# Design review: a nanobody against a Simkania DUF6314 protein

The binder covers a surface made mostly of β-strands on a DUF6314 domain-containing protein from Simkania. Aromatic and aliphatic side chains mix there with polar ones, and several arginines and lysines lie on the strands and adjoining loops.

Target sequence: MKQQELAGQWTLSRKVFDRERKLVGGMWGTVMFEEIDENQLLYQETVWNISGESTRFLARQTYLYLFNEEGIEIHRHGKKQDVPFLTLPYGKKVVDGHYSCKPDLYALRWVWVNAHLFYTRFSVKGIRKDHTLETLFRR

Starting nanobody (VHH, 115 residues): EVQLVESGGGLVQAGESLRLSCAASGSLTDLATMGWYRQPPGKQREGVAAINGDGETDYAESVKGRFAISKANAKNTVYLQMNSLRPEDTAVYYCKVYDQFDLYWGQGTQVTVSS

Here is the predicted structure of the unmutated complex.
Amino acid sequence: MKQQELAGQWTLSRKVFDRERKLVGGMWGTVMFEEIDENQLLYQETVWNISGESTRFLARQTYLYLFNEEGIEIHRHGKKQDVPFLTLPYGKKVVDGHYSCKPDLYALRWVWVNAHLFYTRFSVKGIRKDHTLETLFRR
Amino acid sequence: EVQLVESGGGLVQAGESLRLSCAASGSLTDLATMGWYRQPPGKQREGVAAINGDGETDYAESVKGRFAISKANAKNTVYLQMNSLRPEDTAVYYCKVYDQFDLYWGQGTQVTVSS
Repeated sequence: MKQQELAGQWTLSRKVFDRERKLVGGMWGTVMFEEIDENQLLYQETVWNISGESTRFLARQTYLYLFNEEGIEIHRHGKKQDVPFLTLPYGKKVVDGHYSCKPDLYALRWVWVNAHLFYTRFSVKGIRKDHTLETLFRR
Repeated sequence: EVQLVESGGGLVQAGESLRLSCAASGSLTDLATMGWYRQPPGKQREGVAAINGDGETDYAESVKGRFAISKANAKNTVYLQMNSLRPEDTAVYYCKVYDQFDLYWGQGTQVTVSS
């Protein structure tokens, strides 16, 4: 995948799975990959949680994507500084990244389908967290 | 690693007030969304209120005007002020935090509203 193919706005739908792989929640919303430098995208998601009778709770999350010669660095985007998180190698269709911050283990699988569709699977395993987020991005 | 500790639940009469608190131990980013969910007896867990990193709040329709969510940024603590309580507000209330790829749930605190 290339920076130009990601740039711009996508709609997203997300399923949340617990430790037992049970579907326990959902989200929908948008993400903007904003070009902030020639080799950088700011990932800005705005999502609403689906809960009960049309109750929606707004959440925002940001990451910084740095496009290097070897791959993509994803950083947690903080108020005063960015913190390195995951690295994804370049690839054609399916790429995987891993990050260990003991006791927590993070895995990201990125599946590129075409210019209008990709999906991700984030898995987090630790002492008090064990969940998976499966997200579909369309435009 | 983050742990959520809820407190403030209990038994009250209809029309009375309670304040729930949820303290997060550990590090959260300034983008964290914190909120409250509840599970009434024999029903599915449902959203109650949430506050995001920008301080924007949302409420379930059934609690608007009666409940107020707030947070103390320096303490990573979220509060739910519950006024004009009704028997249908009886539930286990759970704190939830969504911070980037991390999802945390508290253990829950019982709120019982008698008529």

Positions are numbered sequentially along each chain, without an antibody numbering scheme. All structures and effects described here are computed, and none has been confirmed by experiment.

At the start, CDR3 lies across the target's Q61, Y63, R76 and K129, CDR2 meets its F57 to R60 stretch, and CDR1 touches its T62 and K79. Each candidate is compared with the parent sequence, meaning the best design up to that point. Changes always refer to the binder.

## E56->D

E56->D in CDR2 is predicted to be neutral. The glutamate forms a salt bridge with the target's R60, and the shorter aspartate does too, so either length appears to serve. The parent sequence keeps E56.

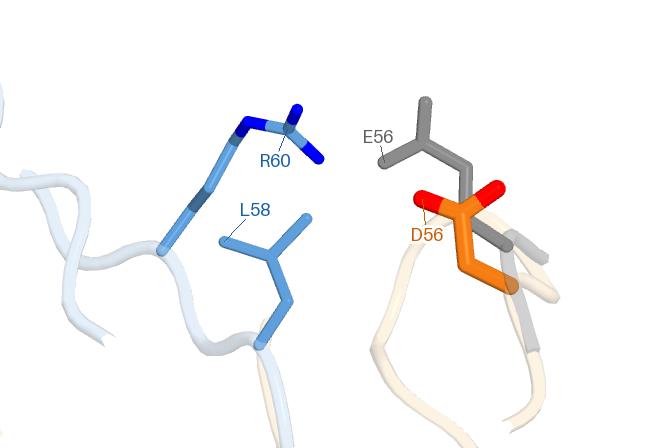
E56->D beside the target's L58 and R60, with the old side chain gray, the new one orange and target residues blue. Each close-up shows one of several predicted models, with close polar atoms joined by dashes; only those that persist from model to model count as bonds in the text.

## N52->D

N52->D, also in CDR2, ranks lower and is dropped. The asparagine only grazes the target's L58 and R60, yet with aspartate the binder cannot be placed reliably. Such light contacts do not explain the loss.

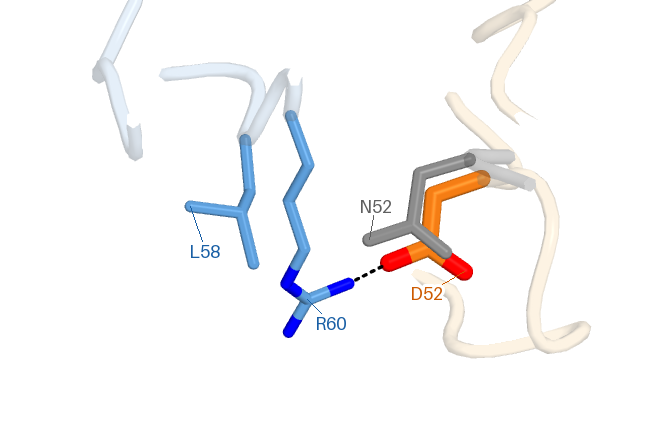
N52->D with the target's L58 and R60.

## Y59->F

Y59->F in CDR2 leaves the ranking about level and is not kept. The tyrosine brushes the target's F57, while phenylalanine makes no lasting contact. The binder's D30 also loses a hydrogen bond to the backbone of the target's K79, at no evident cost.

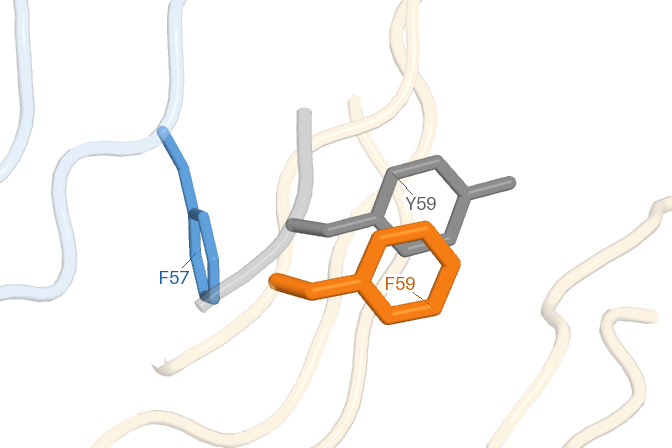
Y59->F near the target's F57.

## Y98->L/Q100->G

The CDR3 pair Y98->L/Q100->G is expected to hurt and is set aside. Y98 hydrogen-bonds to the target's R14 and E45 and rests against M27, A59 and Q61. The binder's Q100 bonds with the target's Q61 and T62 backbone and lies along Y63 and R76. With both side chains reduced, no dependable binding mode emerges, and the two effects cannot be separated.

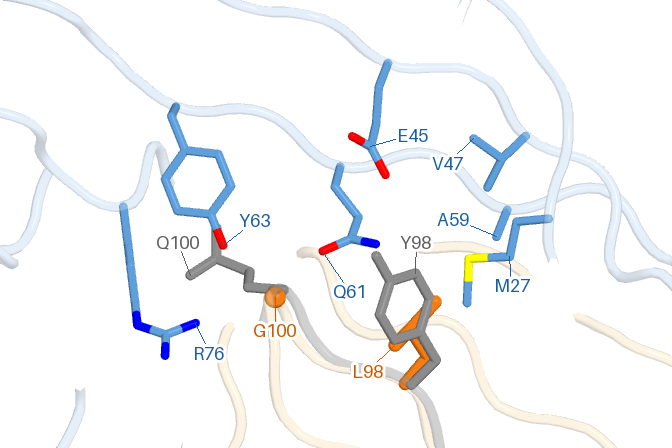
Y98->L/Q100->G among the target's M27, E45, A59, Q61, Y63 and R76.

## D58->L/D102->W

D58->L/D102->W ranks far lower and is discarded. In CDR2, D58 touches the target's F57 and hydrogen-bonds to its L58 backbone. In CDR3, D102 forms salt bridges with the target's R76 and K129 and a hydrogen bond with Y106. Hydrophobic side chains cannot supply those polar interactions, which may be why the modelled placement becomes uncertain, though either change could be responsible.

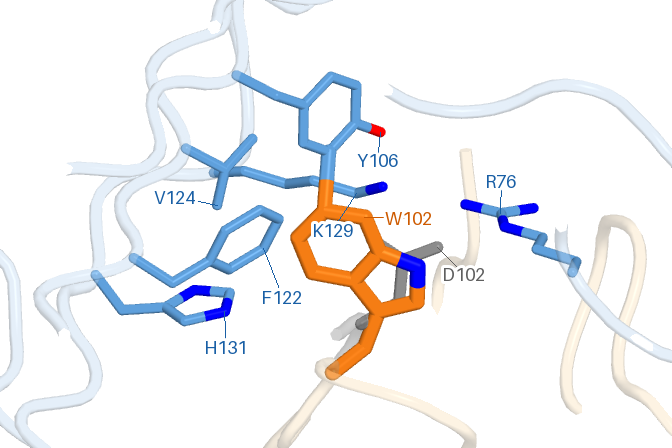
D102->W with the target's R76, Y106, F122, V124, K129 and H131.

## L31->E

The predicted effect of L31->E in CDR1 is positive, and it enters the parent sequence. Leucine merely rests against the target's T62. Glutamate keeps that contact, hydrogen-bonds to both the side chain and backbone of T62, and adds packing and a backbone hydrogen bond with the target's Q61. A carboxylate probably suits this polar spot because it accepts hydrogen bonds that leucine cannot.

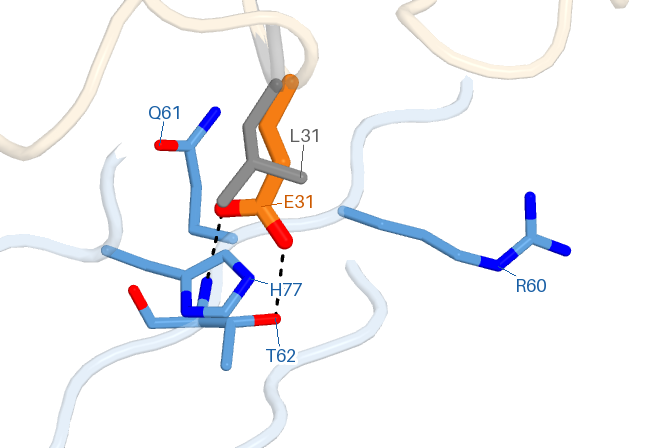
L31->E beside the target's R60, Q61, T62 and H77.

## D102->E

D102->E in CDR3 is predicted to be deleterious, so the aspartate stays. Glutamate retains the links to the target's Y106 and K129 but loses the salt bridge to R76, and contacts shift in CDR1 and CDR2. Since the charge is the same, the extra methylene likely spoils the fit between the two basic residues.

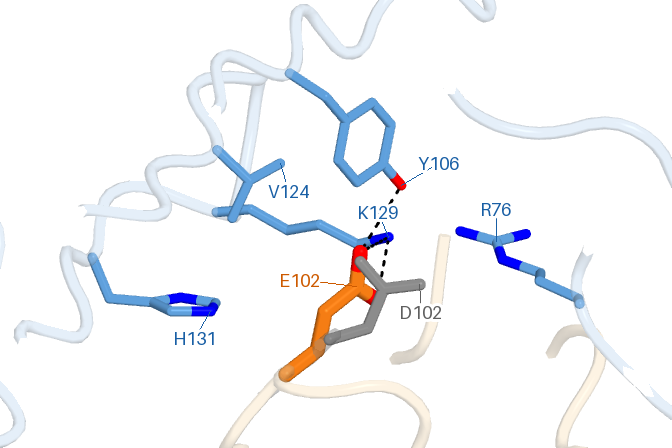
D102->E with the target's R76, Y106, V124, K129 and H131.

## K96->S

K96->S, at the base of CDR3, has a strongly negative predicted effect and is rejected. The lysine scarcely reaches the target's N49, but with serine the complex has no well-defined arrangement. The contacts offer no explanation, although the lysine might support the loop's shape.

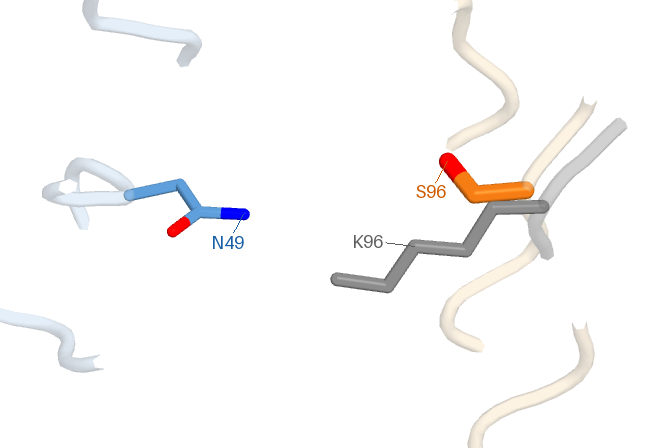
K96->S near the target's N49.

## Q100->D

Q100->D in CDR3 ranks lower and is not carried forward. Aspartate gains a salt bridge to the target's R76 and a hydrogen bond to Y63, but gives up glutamine's bond to the T62 backbone and its packing against Y63. Meanwhile the binder's D102 loses its own bridge to R76. The two acids may compete for the arginine, so the new bridge only replaces an existing one.

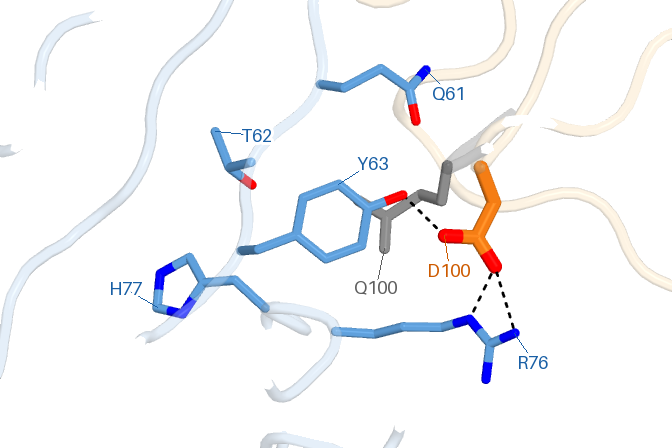
Q100->D with the target's Q61, T62, Y63, R76 and H77.

## D54->N

D54->N in CDR2 is predicted to be neutral, and the parent sequence stands. The salt bridge to the target's R60 fades to a glancing contact. Aspartate's bridge seems to add little, perhaps because the binder's E56 also pairs with that arginine.

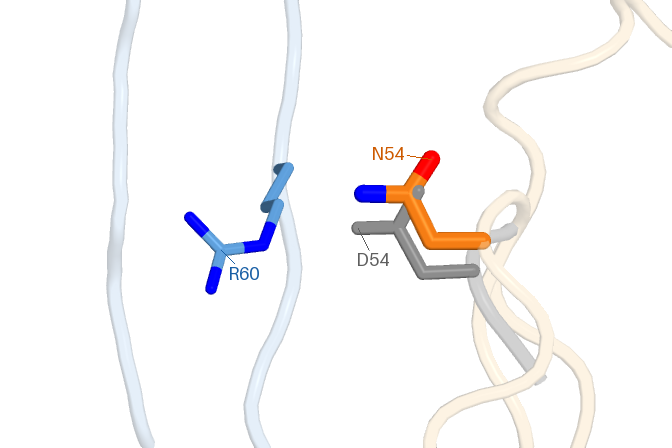
D54->N beside the target's R60.

## Y98->M

Y98->M in CDR3 is expected to hurt badly and is dropped. Methionine has neither a ring to lay against the target's M27, A59 and Q61 nor a hydroxyl for R14 and E45, and the binder's position becomes unreliable. Hydrophobic character alone appears insufficient here.

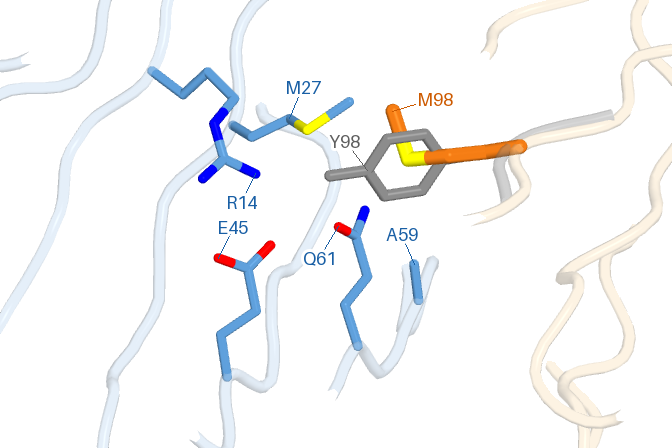
Y98->M among the target's R14, M27, E45, A59 and Q61.

## A50->Y

For A50->Y in CDR2 the predicted effect is negative, so alanine remains. Alanine sits against the target's F57, whereas tyrosine contacts the target's L58 and hydrogen-bonds to its E53. The framework's Y37 leaves F57 as well, and its G47 loses a backbone bond to the target's S51. The large ring probably displaces a snug fit around F57.

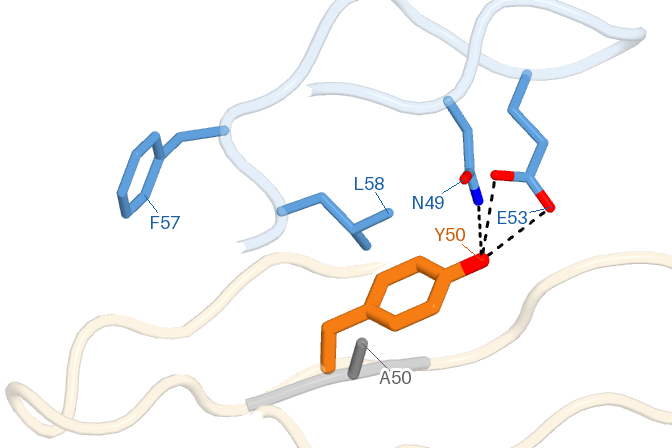
A50->Y with the target's N49, E53, F57 and L58.

## F101->D/L103->M

F101->D/L103->M in CDR3 ranks higher and becomes part of the parent sequence. Phenylalanine lies against the target's Y63, F85 and F122. Aspartate still touches F122, while adding a salt bridge to the target's R14 and hydrogen bonds to Q61 and Y63, despite sitting near the like-charged E45. Methionine extends leucine's contact with the target's H131 to V16 and L133.

The pair plausibly satisfies polar groups while covering the nearby hydrophobic patch, but neither change can be credited alone. The gain comes even though the binder's Y98 loses its bond to the target's E45, and its E31 and G47 lose backbone bonds.

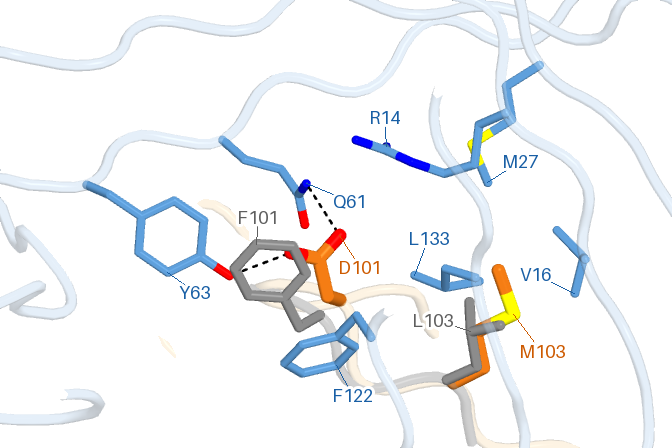
F101->D/L103->M among the target's R14, V16, M27, Q61, Y63, F122 and L133.

## D54->E

D54->E in CDR2 is predicted to be beneficial and is carried forward. Glutamate keeps the salt bridge to the target's R60 and also lies along that side chain, while the binder's G47 regains its bond to the target's S51. Because asparagine at this position is neutral, the benefit likely comes from added reach and packing more than from charge alone.

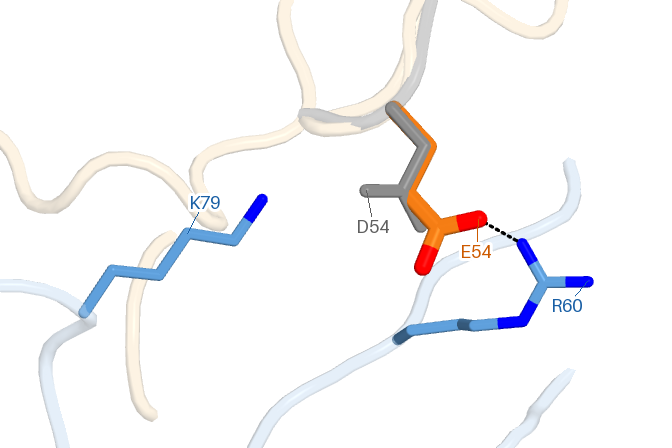
D54->E with the target's R60 and K79.

## Y98->H

Y98->H in CDR3 ranks far lower and is not kept. In the parent sequence, tyrosine hydrogen-bonds to the target's R14 and Q61 and covers M27 and A59. Histidine yields no trustworthy placement. Its smaller ring presumably cannot combine that packing with the hydroxyl's reach, a combination that leucine and methionine also lack.

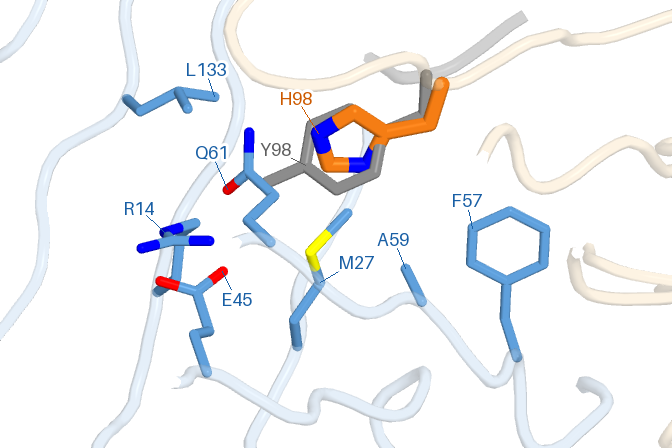
Y98->H among the target's R14, M27, E45, F57, A59, Q61 and L133.

## T33->H/D102->S

T33->H/D102->S is predicted to be strongly deleterious and is set aside. In CDR1, histidine turns threonine's faint contacts into packing against the target's F57 and A59. In CDR3, serine loses the salt bridges to the target's R76 and K129 and only skims Y106 and its neighbors. That loss is a likely cause, given the result with D102->E, but histidine may contribute.

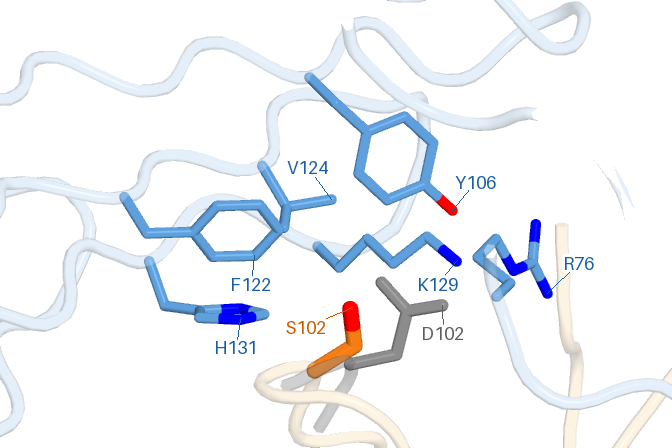
D102->S with the target's R76, Y106, F122, V124, K129 and H131.

## D99->G/Y104->R

The CDR3 pair D99->G/Y104->R is expected to hurt considerably and is discarded. Position 99 has little target contact either way. Tyrosine 104 stacks against and hydrogen-bonds to the target's K129, whereas arginine only brushes R128. The binder's E31 also loses its bonds to the target's T62. A positive charge may be unwelcome by this basic loop, and glycine may loosen CDR3, but the effects are not isolated.

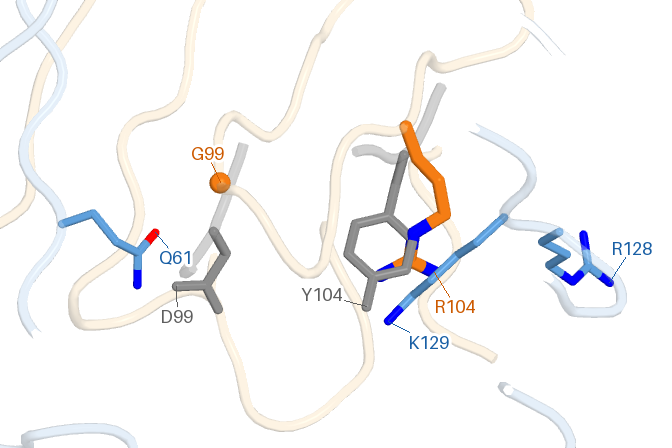
D99->G/Y104->R with the target's Q61, R128 and K129.

## E31->D/D58->E

E31->D/D58->E ranks far lower, leaving the parent sequence as it is. In CDR1, aspartate preserves the hydrogen bonds to the target's T62, though its packing shifts toward R60. In CDR2, glutamate still touches the target's R56 and F57 but loses the bond to the L58 backbone. The binder's G47 and Q100 lose backbone bonds too. Both charges are conserved, so side-chain length seems to matter at one or both sites.

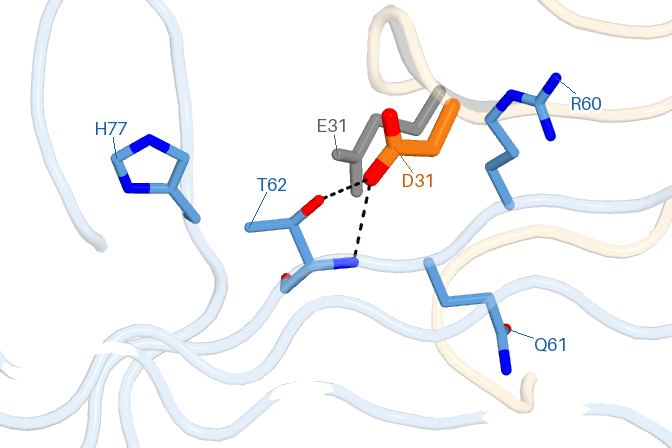
E31->D beside the target's R60, Q61, T62 and H77.

## The final design: L31->E/D54->E/F101->D/L103->M

The best design carries these changes and ranks far higher than the starting nanobody, with moderate confidence in its predicted interface.

Final sequence: EVQLVESGGGLVQAGESLRLSCAASGSLTDEATMGWYRQPPGKQREGVAAINGEGETDYAESVKGRFAISKANAKNTVYLQMNSLRPEDTAVYYCKVYDQDDMYWGQGTQVTVSS

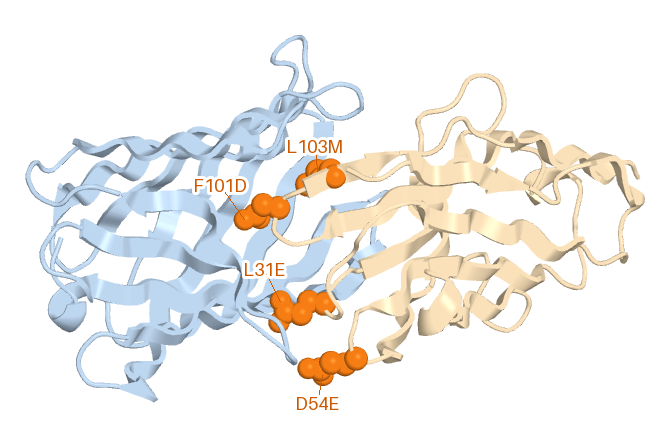
The final complex, with the target pale blue, the binder pale orange and the side chains that differ from the start as orange spheres.

## What this target wants from a binder

The predictions favor an interface centered on CDR3. Tyrosine at binder position 98 combines ring packing with hydrogen bonds to the target's R14 and Q61. Glutamine at 100 lies along the target's Y63 and R76, and aspartate at 102 links R76, Y106 and K129. Aspartate at 101 and methionine at 103, favored as a pair, serve the target's R14 and its V16/L133 patch. Tyrosine at 104 meets the target's K129, though it is never varied alone.

Outside CDR3, the predictions favor glutamate at 31 for the target's T62, glutamate at 54 for its R60, and a small side chain at 50 against its F57. Aspartate at 58 is worth retaining for its bond to the target's backbone, on evidence from paired changes only. Position 56 accepts either acid, and 59 either tyrosine or phenylalanine.

The predictions argue against replacing the binder's Y98, lengthening D102, or adding bulk at 50. Sparse contacts do not make a position free to change, as the binder's N52 and K96 show. Nor does this basic surface reward every added acid, since aspartate at 52 or 100 is expected to hurt. Acids appear to help where their length fits and they add interactions without displacing existing ones.